Client: The target is Coenzyme PQQ synthesis protein D (PqqD) from Eubacteriales: MIRKDLTIRYACGSYWIISTDVHLCTDASYHAPVMTNEAGYHIWNCLKKHFSIEETAETISGLYHISYENALQDTKEFILLLKQNGCMEEL

The starting nanobody, numbered sequentially along its chain, is: QVQLVESGGGSVQAGGSLRLSCAASGSGEIILYMGWYRQAPGKQRELVAAINNNGGPRYADFVKGRFTISRDNAKNTVYLQMNSLKPEDTAVYYCKAISIDIEDRPNFEMYWGQGTQVTVSS

This is the structural model for those sequences.
């Protein structure tokens, strides 16, 4: 699950995953912005609606007119990005 | 909103054939993906076959060439031709669609049909 305190917004030609907690600059929950692209934005939206990895891949494959396998790979890569940057709730 | 109506289920003997249909209706949304799933009593729902706008069909391993998914864009309908049916194919078959509603912000929605019973006897 994606952390509840995170949001995504468009700025400067990219999408950015950021915290909405007003106190983040000064406390232990601070989270550095994570840059992603339009595909990552749509994957994010699927995950926030609790789509499975497979359901996300189905959605992305239809949205971008690509194979399910490529969409699944893109989804897995995005989830790895989130995990590596502390954007996922523990297990 | 999108509504999905399945039809074509029924009872057949092993080795027989059935053709399932799923008609999608509604407005304000674009369908990205349609698929057939099945659920036997006491088991989890599982993918049978799916098709997207341009990605071609995808089949579960147990299909082994026996089923064919197809799409009629003019009728907004997806079909599952099921040949060489086996008793283990007995299940309720569900149509699923994934759509996008783009009024003020892209929002993905998932829809399920009510299900149609398929029974294959020995």
């Amino acid at each position: 699950m994606i952390r509840k305190d995170l949001t995504i917004r468009y700025a400067c030609g990219s999408y950015w995953i950021i915290s909405t907690d007003v106190h983040l600059c000064t406390d232990a929950s601070y989270h550095a912005p994570v840059m992603t692209n339009e595909a990552g934005y749509h994957i994010w939206n699927c995950l926030k609606k609790h789509f499975s990895i497979e359901e996300t891949a189905e959605t992305i494959s239809g949205l971008y007119h690509i194979s399910y396998e490529n969409a699944l790979q893109d989804t897995k890569e995005f989830i790895l990005l989130l995990k590596q940057n502390g954007c996922m709730e523990e297990l | 909103q999108v509504q999905l109506v399945e039809s074509g289920g029924g009872s057949v003997q092993a080795g027989g054939s059935l053709r399932l249909s799923c008609a999608a209706s509604g407005s304000g949304e674009i369908i990205l993906y349609m698929g057939w799933y099945r659920q036997a009593p006491g088991k989890q729902r599982e993918l049978v076959a799916a098709i997207n706008n341009n990605g071609g069909p995808r089949y579960a391993d147990f299909v082994k060439g026996r089923f064919t998914i197809s799409r009629d864009n003019a009728k907004n309908t997806v079909y599952l031709q099921m040949n060489s049916l086996k008793p283990e194919d007995t299940a309720v078959y569900y149509c699923k669609a994934i759509s996008i509603d783009i009024e003020d912000r892209p929002n993905f929605e998932m829809y399920w049909g009510q299900g149609t019973q398929v029974t294959v006897s020995s």

Consultant: All structures and binding changes here are a model's predictions, not observations.

Client: The first trial pairs I102A and F108P in CDR3. What happens?

Consultant: The pair is a predicted gain and becomes the running best. Position 102 has no lasting target contact before or after. F108 lies against the target's H42, C46, F51, T59 and L63, while the smaller proline keeps C46 and F51. Proline may stiffen the loop, but neither substitution can be credited alone.

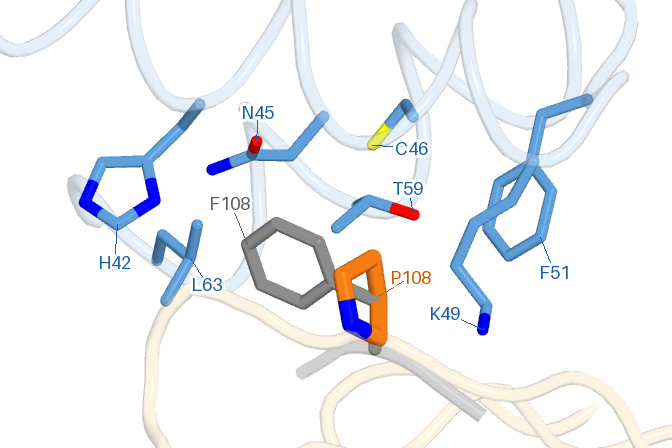
F108P near target H42, C46 and F51, with the old side chain gray, the new one orange and target residues blue. Throughout, dashed lines are the polar contacts of just the one model drawn; the text goes by what most predictions agree on, which may be fewer bonds.

Client: What about L32W in CDR1?

Consultant: It is strongly disfavored by the calculation. Leucine rests on G62 and L63 of a target helix, whereas the tryptophan variant has no reliable placement. The large ring probably cannot fit so close to the helix.

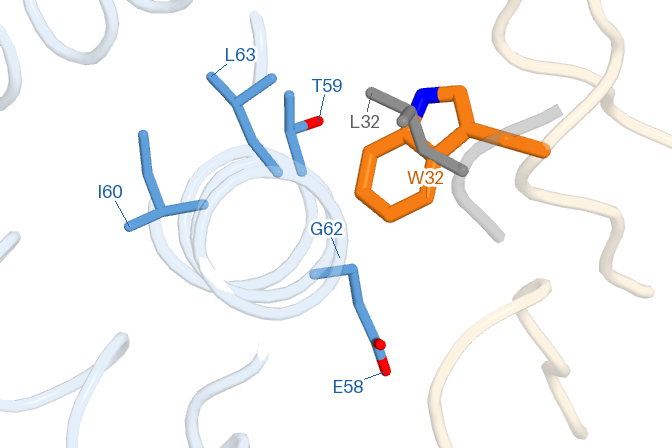
L32W near target G62 and L63.

Client: And I98Q in CDR3?

Consultant: It is predicted to be harmless, but is not kept. Isoleucine touches the target's T59; glutamine hydrogen-bonds to T59 and the backbone of E55. Those polar contacts may compensate for lost hydrophobic packing.

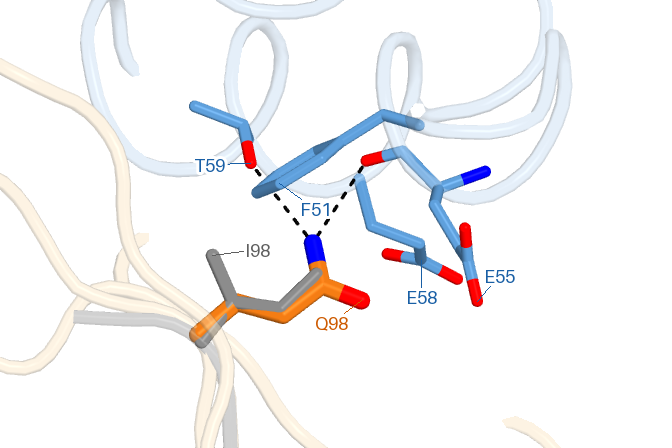
I98Q near target E55 and T59.

Client: How does N52L in CDR2 fare?

Consultant: It is a large predicted loss. Asparagine hydrogen-bonds to the target's S61, which leucine's side chain cannot do, and the model finds no convincing arrangement. The site seems to need a polar group.

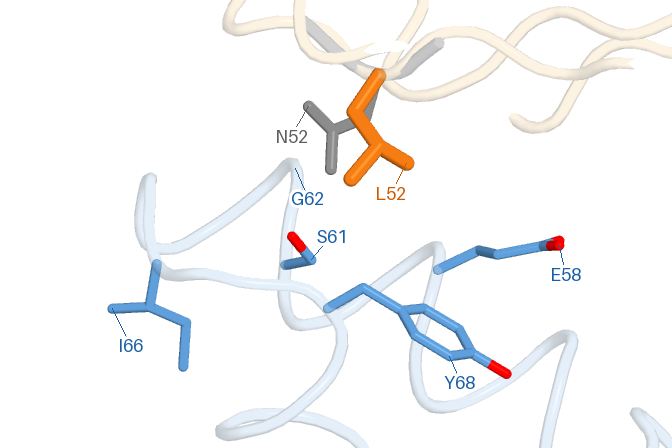
N52L near target S61.

Client: What does R105T in CDR3 do?

Consultant: The calculation is indifferent, so arginine stays. Both residues only graze the target's H42, suggesting the charge contributes little here.

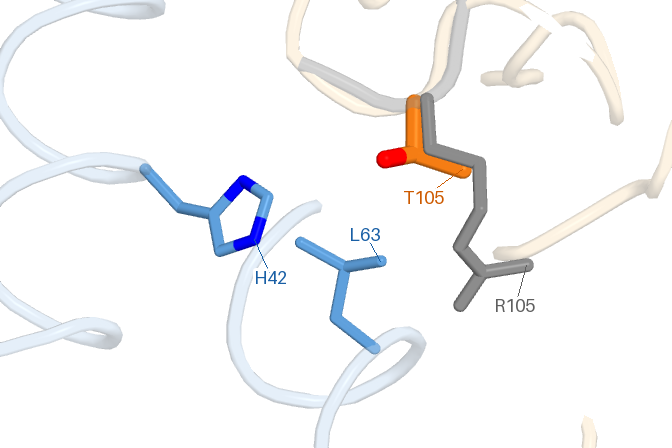
R105T near target H42 and L63.

Client: Suppose L32Y in CDR1 comes with E109R in CDR3?

Consultant: That design is far less likely to bind, by the model, and has no dependable placement. Tyrosine brings bulk to the target's G62 and L63, while arginine replaces a salt bridge to target K49 with a like charge. Either could be responsible.

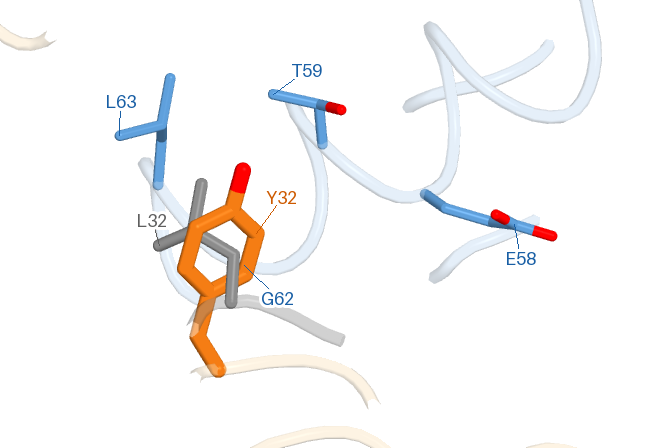
L32Y near target G62 and L63.

Client: What about M110H in CDR3?

Consultant: Predicted binding is about level, and it is not adopted. Methionine covers the target's F51 and E55, histidine only F51. New hydrogen bonds, from binder Y37 to target E55 and binder N52 to target E58, may offset that.

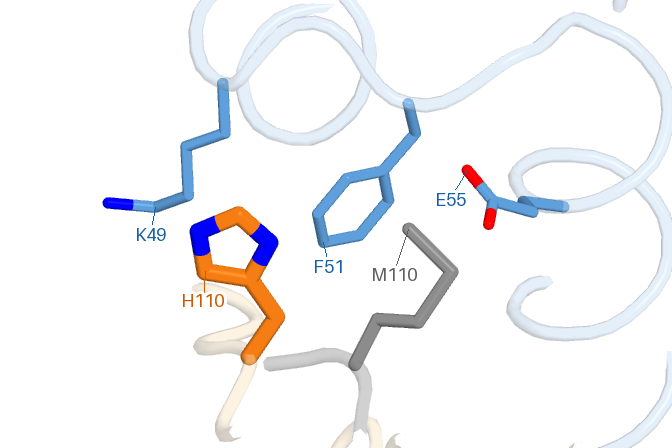
M110H near target F51 and E55.

Client: And Y33F in CDR1?

Consultant: This is predicted to be harmless, though tyrosine stays. Both rings lie against the target's E58, so the hydroxyl appears dispensable.

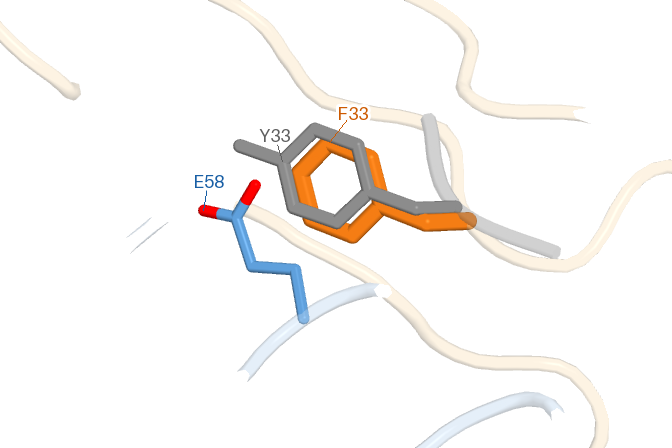
Y33F near target E58.

Client: How does A50L in CDR2 do?

Consultant: It makes a poorer predicted binder. Alanine has no persistent contact, while leucine reaches the target's E58. It may crowd a carboxylate that prefers polar partners.

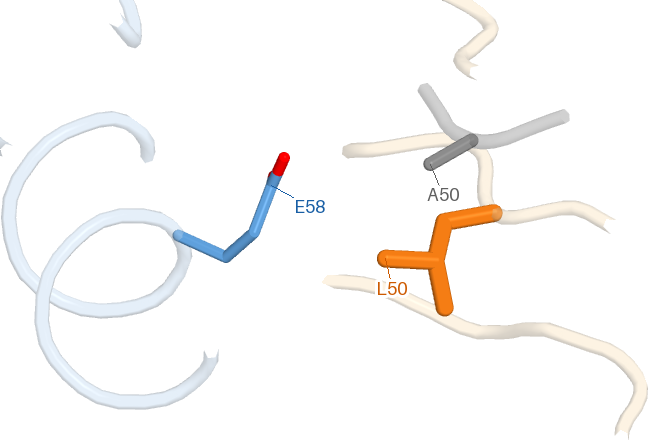
A50L near target E58.

Client: What comes of P106A in CDR3?

Consultant: It is favored by the calculation and joins the running best. Proline leans on the target's Y41 and makes a backbone hydrogen bond to N45; alanine only brushes both. The contacts don't explain the gain, though the loop may settle more easily.

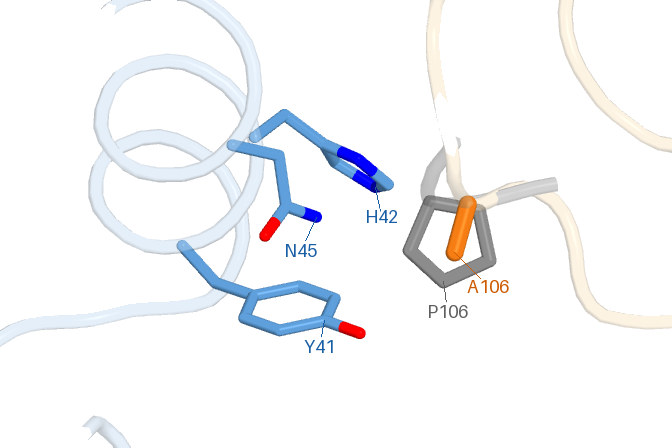
P106A near target Y41 and N45.

Client: What about R58N in CDR2 together with I98K in CDR3?

Consultant: The pair is predicted to be very harmful, with no trustworthy complex emerging. It removes arginine's salt bridge to the target's E58 and its contact with Y68, and puts a charge where isoleucine meets target T59. Their effects cannot be separated.

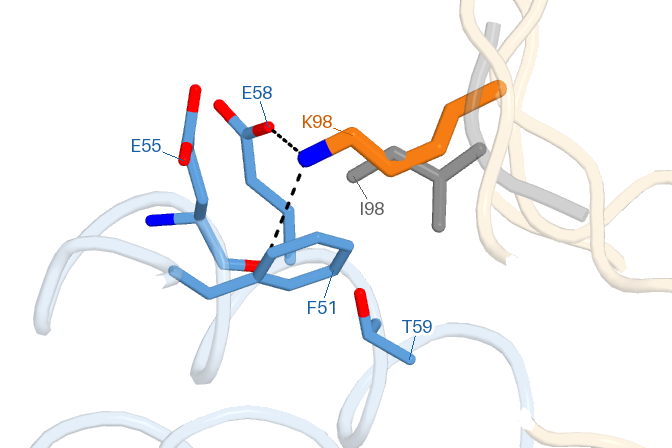
I98K near target E55, E58 and T59.

Client: And P108T in CDR3?

Consultant: A large predicted loss follows. Proline nestles against the target's N45, C46 and F51, whereas threonine has only a backbone hydrogen bond to K49. Binder L32, Y37 and N53 also lose contacts, so the nonpolar ring may help seat the whole interface.

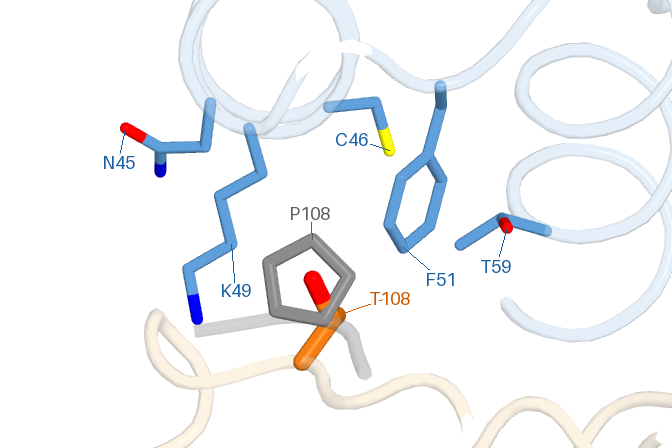
P108T near target N45, C46, K49 and F51.

Client: How does M110L in CDR3 fare?

Consultant: It gives a better predicted binder and is carried forward. Leucine keeps methionine's contacts with the target's F51 and E55, although framework Y37 loses its hydrogen bond to target E58. A less flexible hydrophobic side chain may suit this patch.

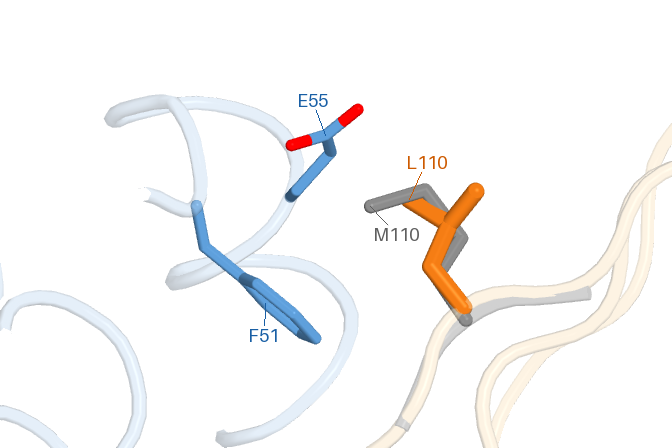
M110L near target F51 and E55.

Client: What does R105L in CDR3 do?

Consultant: The calculation strongly disfavors it. The backbone hydrogen bond to the target's H42 survives, but binder Y33, I98 and I100 lose packing, while polar contacts to target E55 and E58 appear. Since threonine was tolerated earlier, leucine's greasiness may be unsettling the loop.

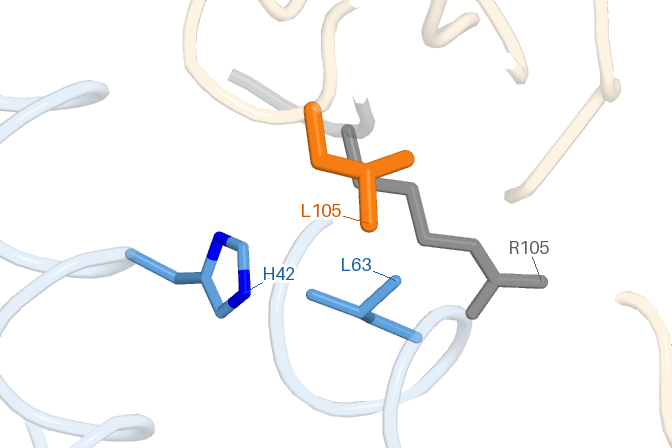
R105L near target H42 and L63.

Client: And D101P in CDR3?

Consultant: It is predicted to be harmful. Neither residue holds a target contact, so the effect is probably through loop shape. Some contacts form elsewhere, but binder N52 and N53 lose hydrogen bonds to the target's I66 backbone and H65.

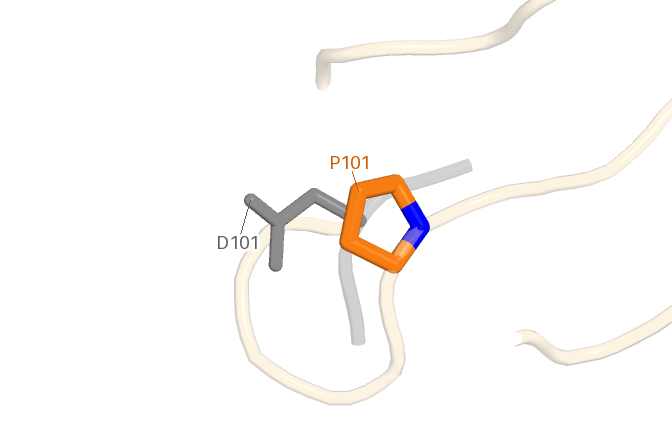
D101P, with no target residue close enough to be drawn.

Client: What if R105L is combined with E109Y, also in CDR3?

Consultant: The result is a predicted loss against the running best, though milder than with R105L alone. Position 105 keeps its backbone bond to the target's H42. Tyrosine gives up the salt bridge to target K49 and only skims K49 and F51. The contacts don't explain the smaller penalty.

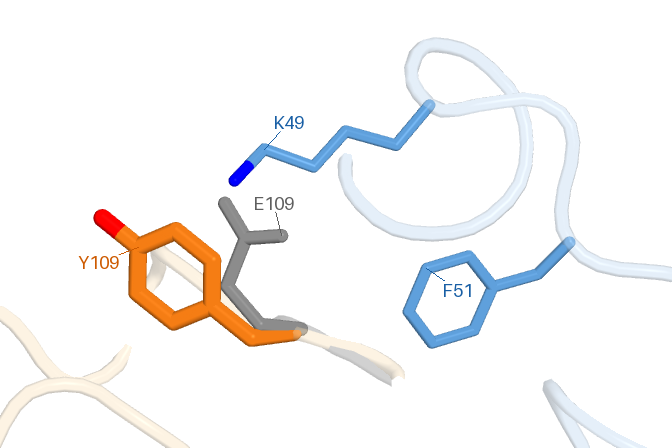
E109Y near target K49 and F51.

Client: What about N52K in CDR2?

Consultant: This design is less likely to bind, by the model. Lysine retains asparagine's hydrogen bonds to the target's S61 and I66 backbone, and adds packing on S61 and G62. However, binder Y33 loses target S61 and binder N53 loses target G62, suggesting the longer chain displaces its neighbors.

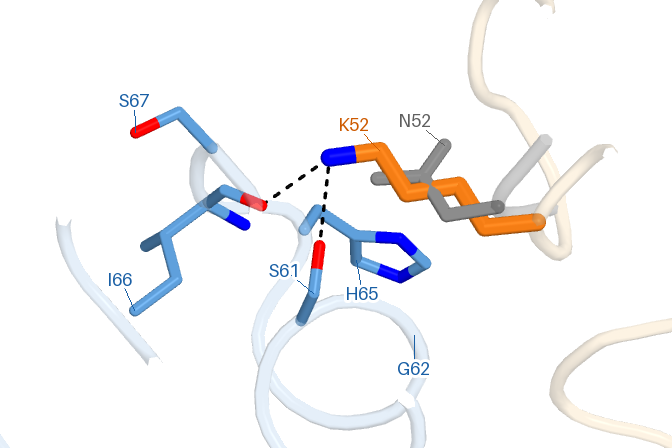
N52K near target S61, G62 and I66.

Client: And I98M in CDR3?

Consultant: It yields a much poorer predicted binder. Isoleucine now sits on the target's E55, E58 and T59; methionine trades T59 for F51, and binder L32, Y33 and N52 lose contacts. Both isoleucine and the tolerated glutamine engage T59, so that contact may matter.

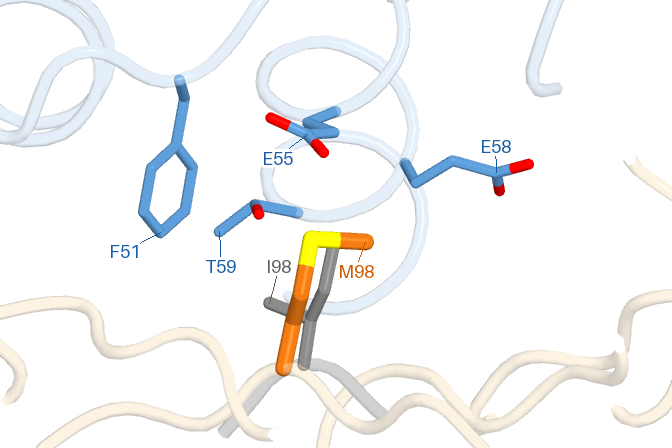
I98M near target F51, E55, E58 and T59.

Client: Which design is best overall?

Consultant: The one carrying I102A, P106A, F108P and M110L. It is a far better predicted binder than the start, with a moderately confident modelled interface.

Its sequence is: QVQLVESGGGSVQAGGSLRLSCAASGSGEIILYMGWYRQAPGKQRELVAAINNNGGPRYADFVKGRFTISRDNAKNTVYLQMNSLKPEDTAVYYCKAISIDAEDRANPELYWGQGTQVTVSS

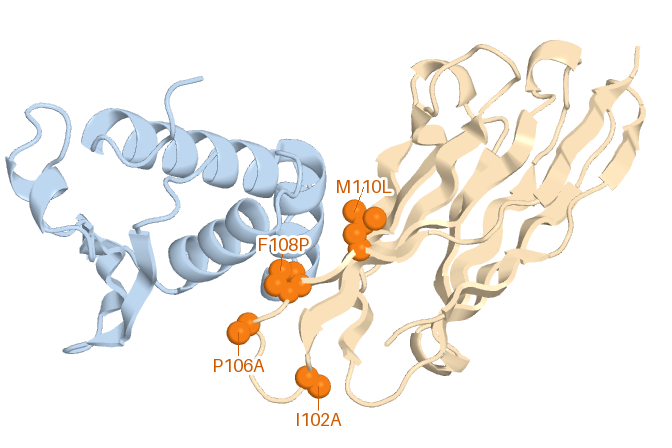
The final complex, with the target pale blue, the binder pale orange and side chains that differ from the start as orange spheres.

Client: So what does this target want from a binder?

Consultant: The predictions favor compact nonpolar side chains along its helices and beside F51: binder L32 on target G62 and L63, I98 on T59, P108 on C46 and F51, and L110 on F51 and E55. Alanine is preferred to proline at binder 106, and either tyrosine or phenylalanine serves at 33.

They also favor a small polar residue at binder 52, bonding to the target's S61 and I66 backbone, with binder N53 reaching target G62 and H65. The best design pairs binder R58 and K96 with target E58, and binder E109 with target K49, though no substitution tests these salt bridges alone.

In the binder, the predictions argue against large aromatics at 32, leucine at 50 or 105, leucine or lysine at 52, methionine at 98, proline at 101 and threonine at 108. An added contact is no sure predicted gain, especially when neighboring residues lose theirs.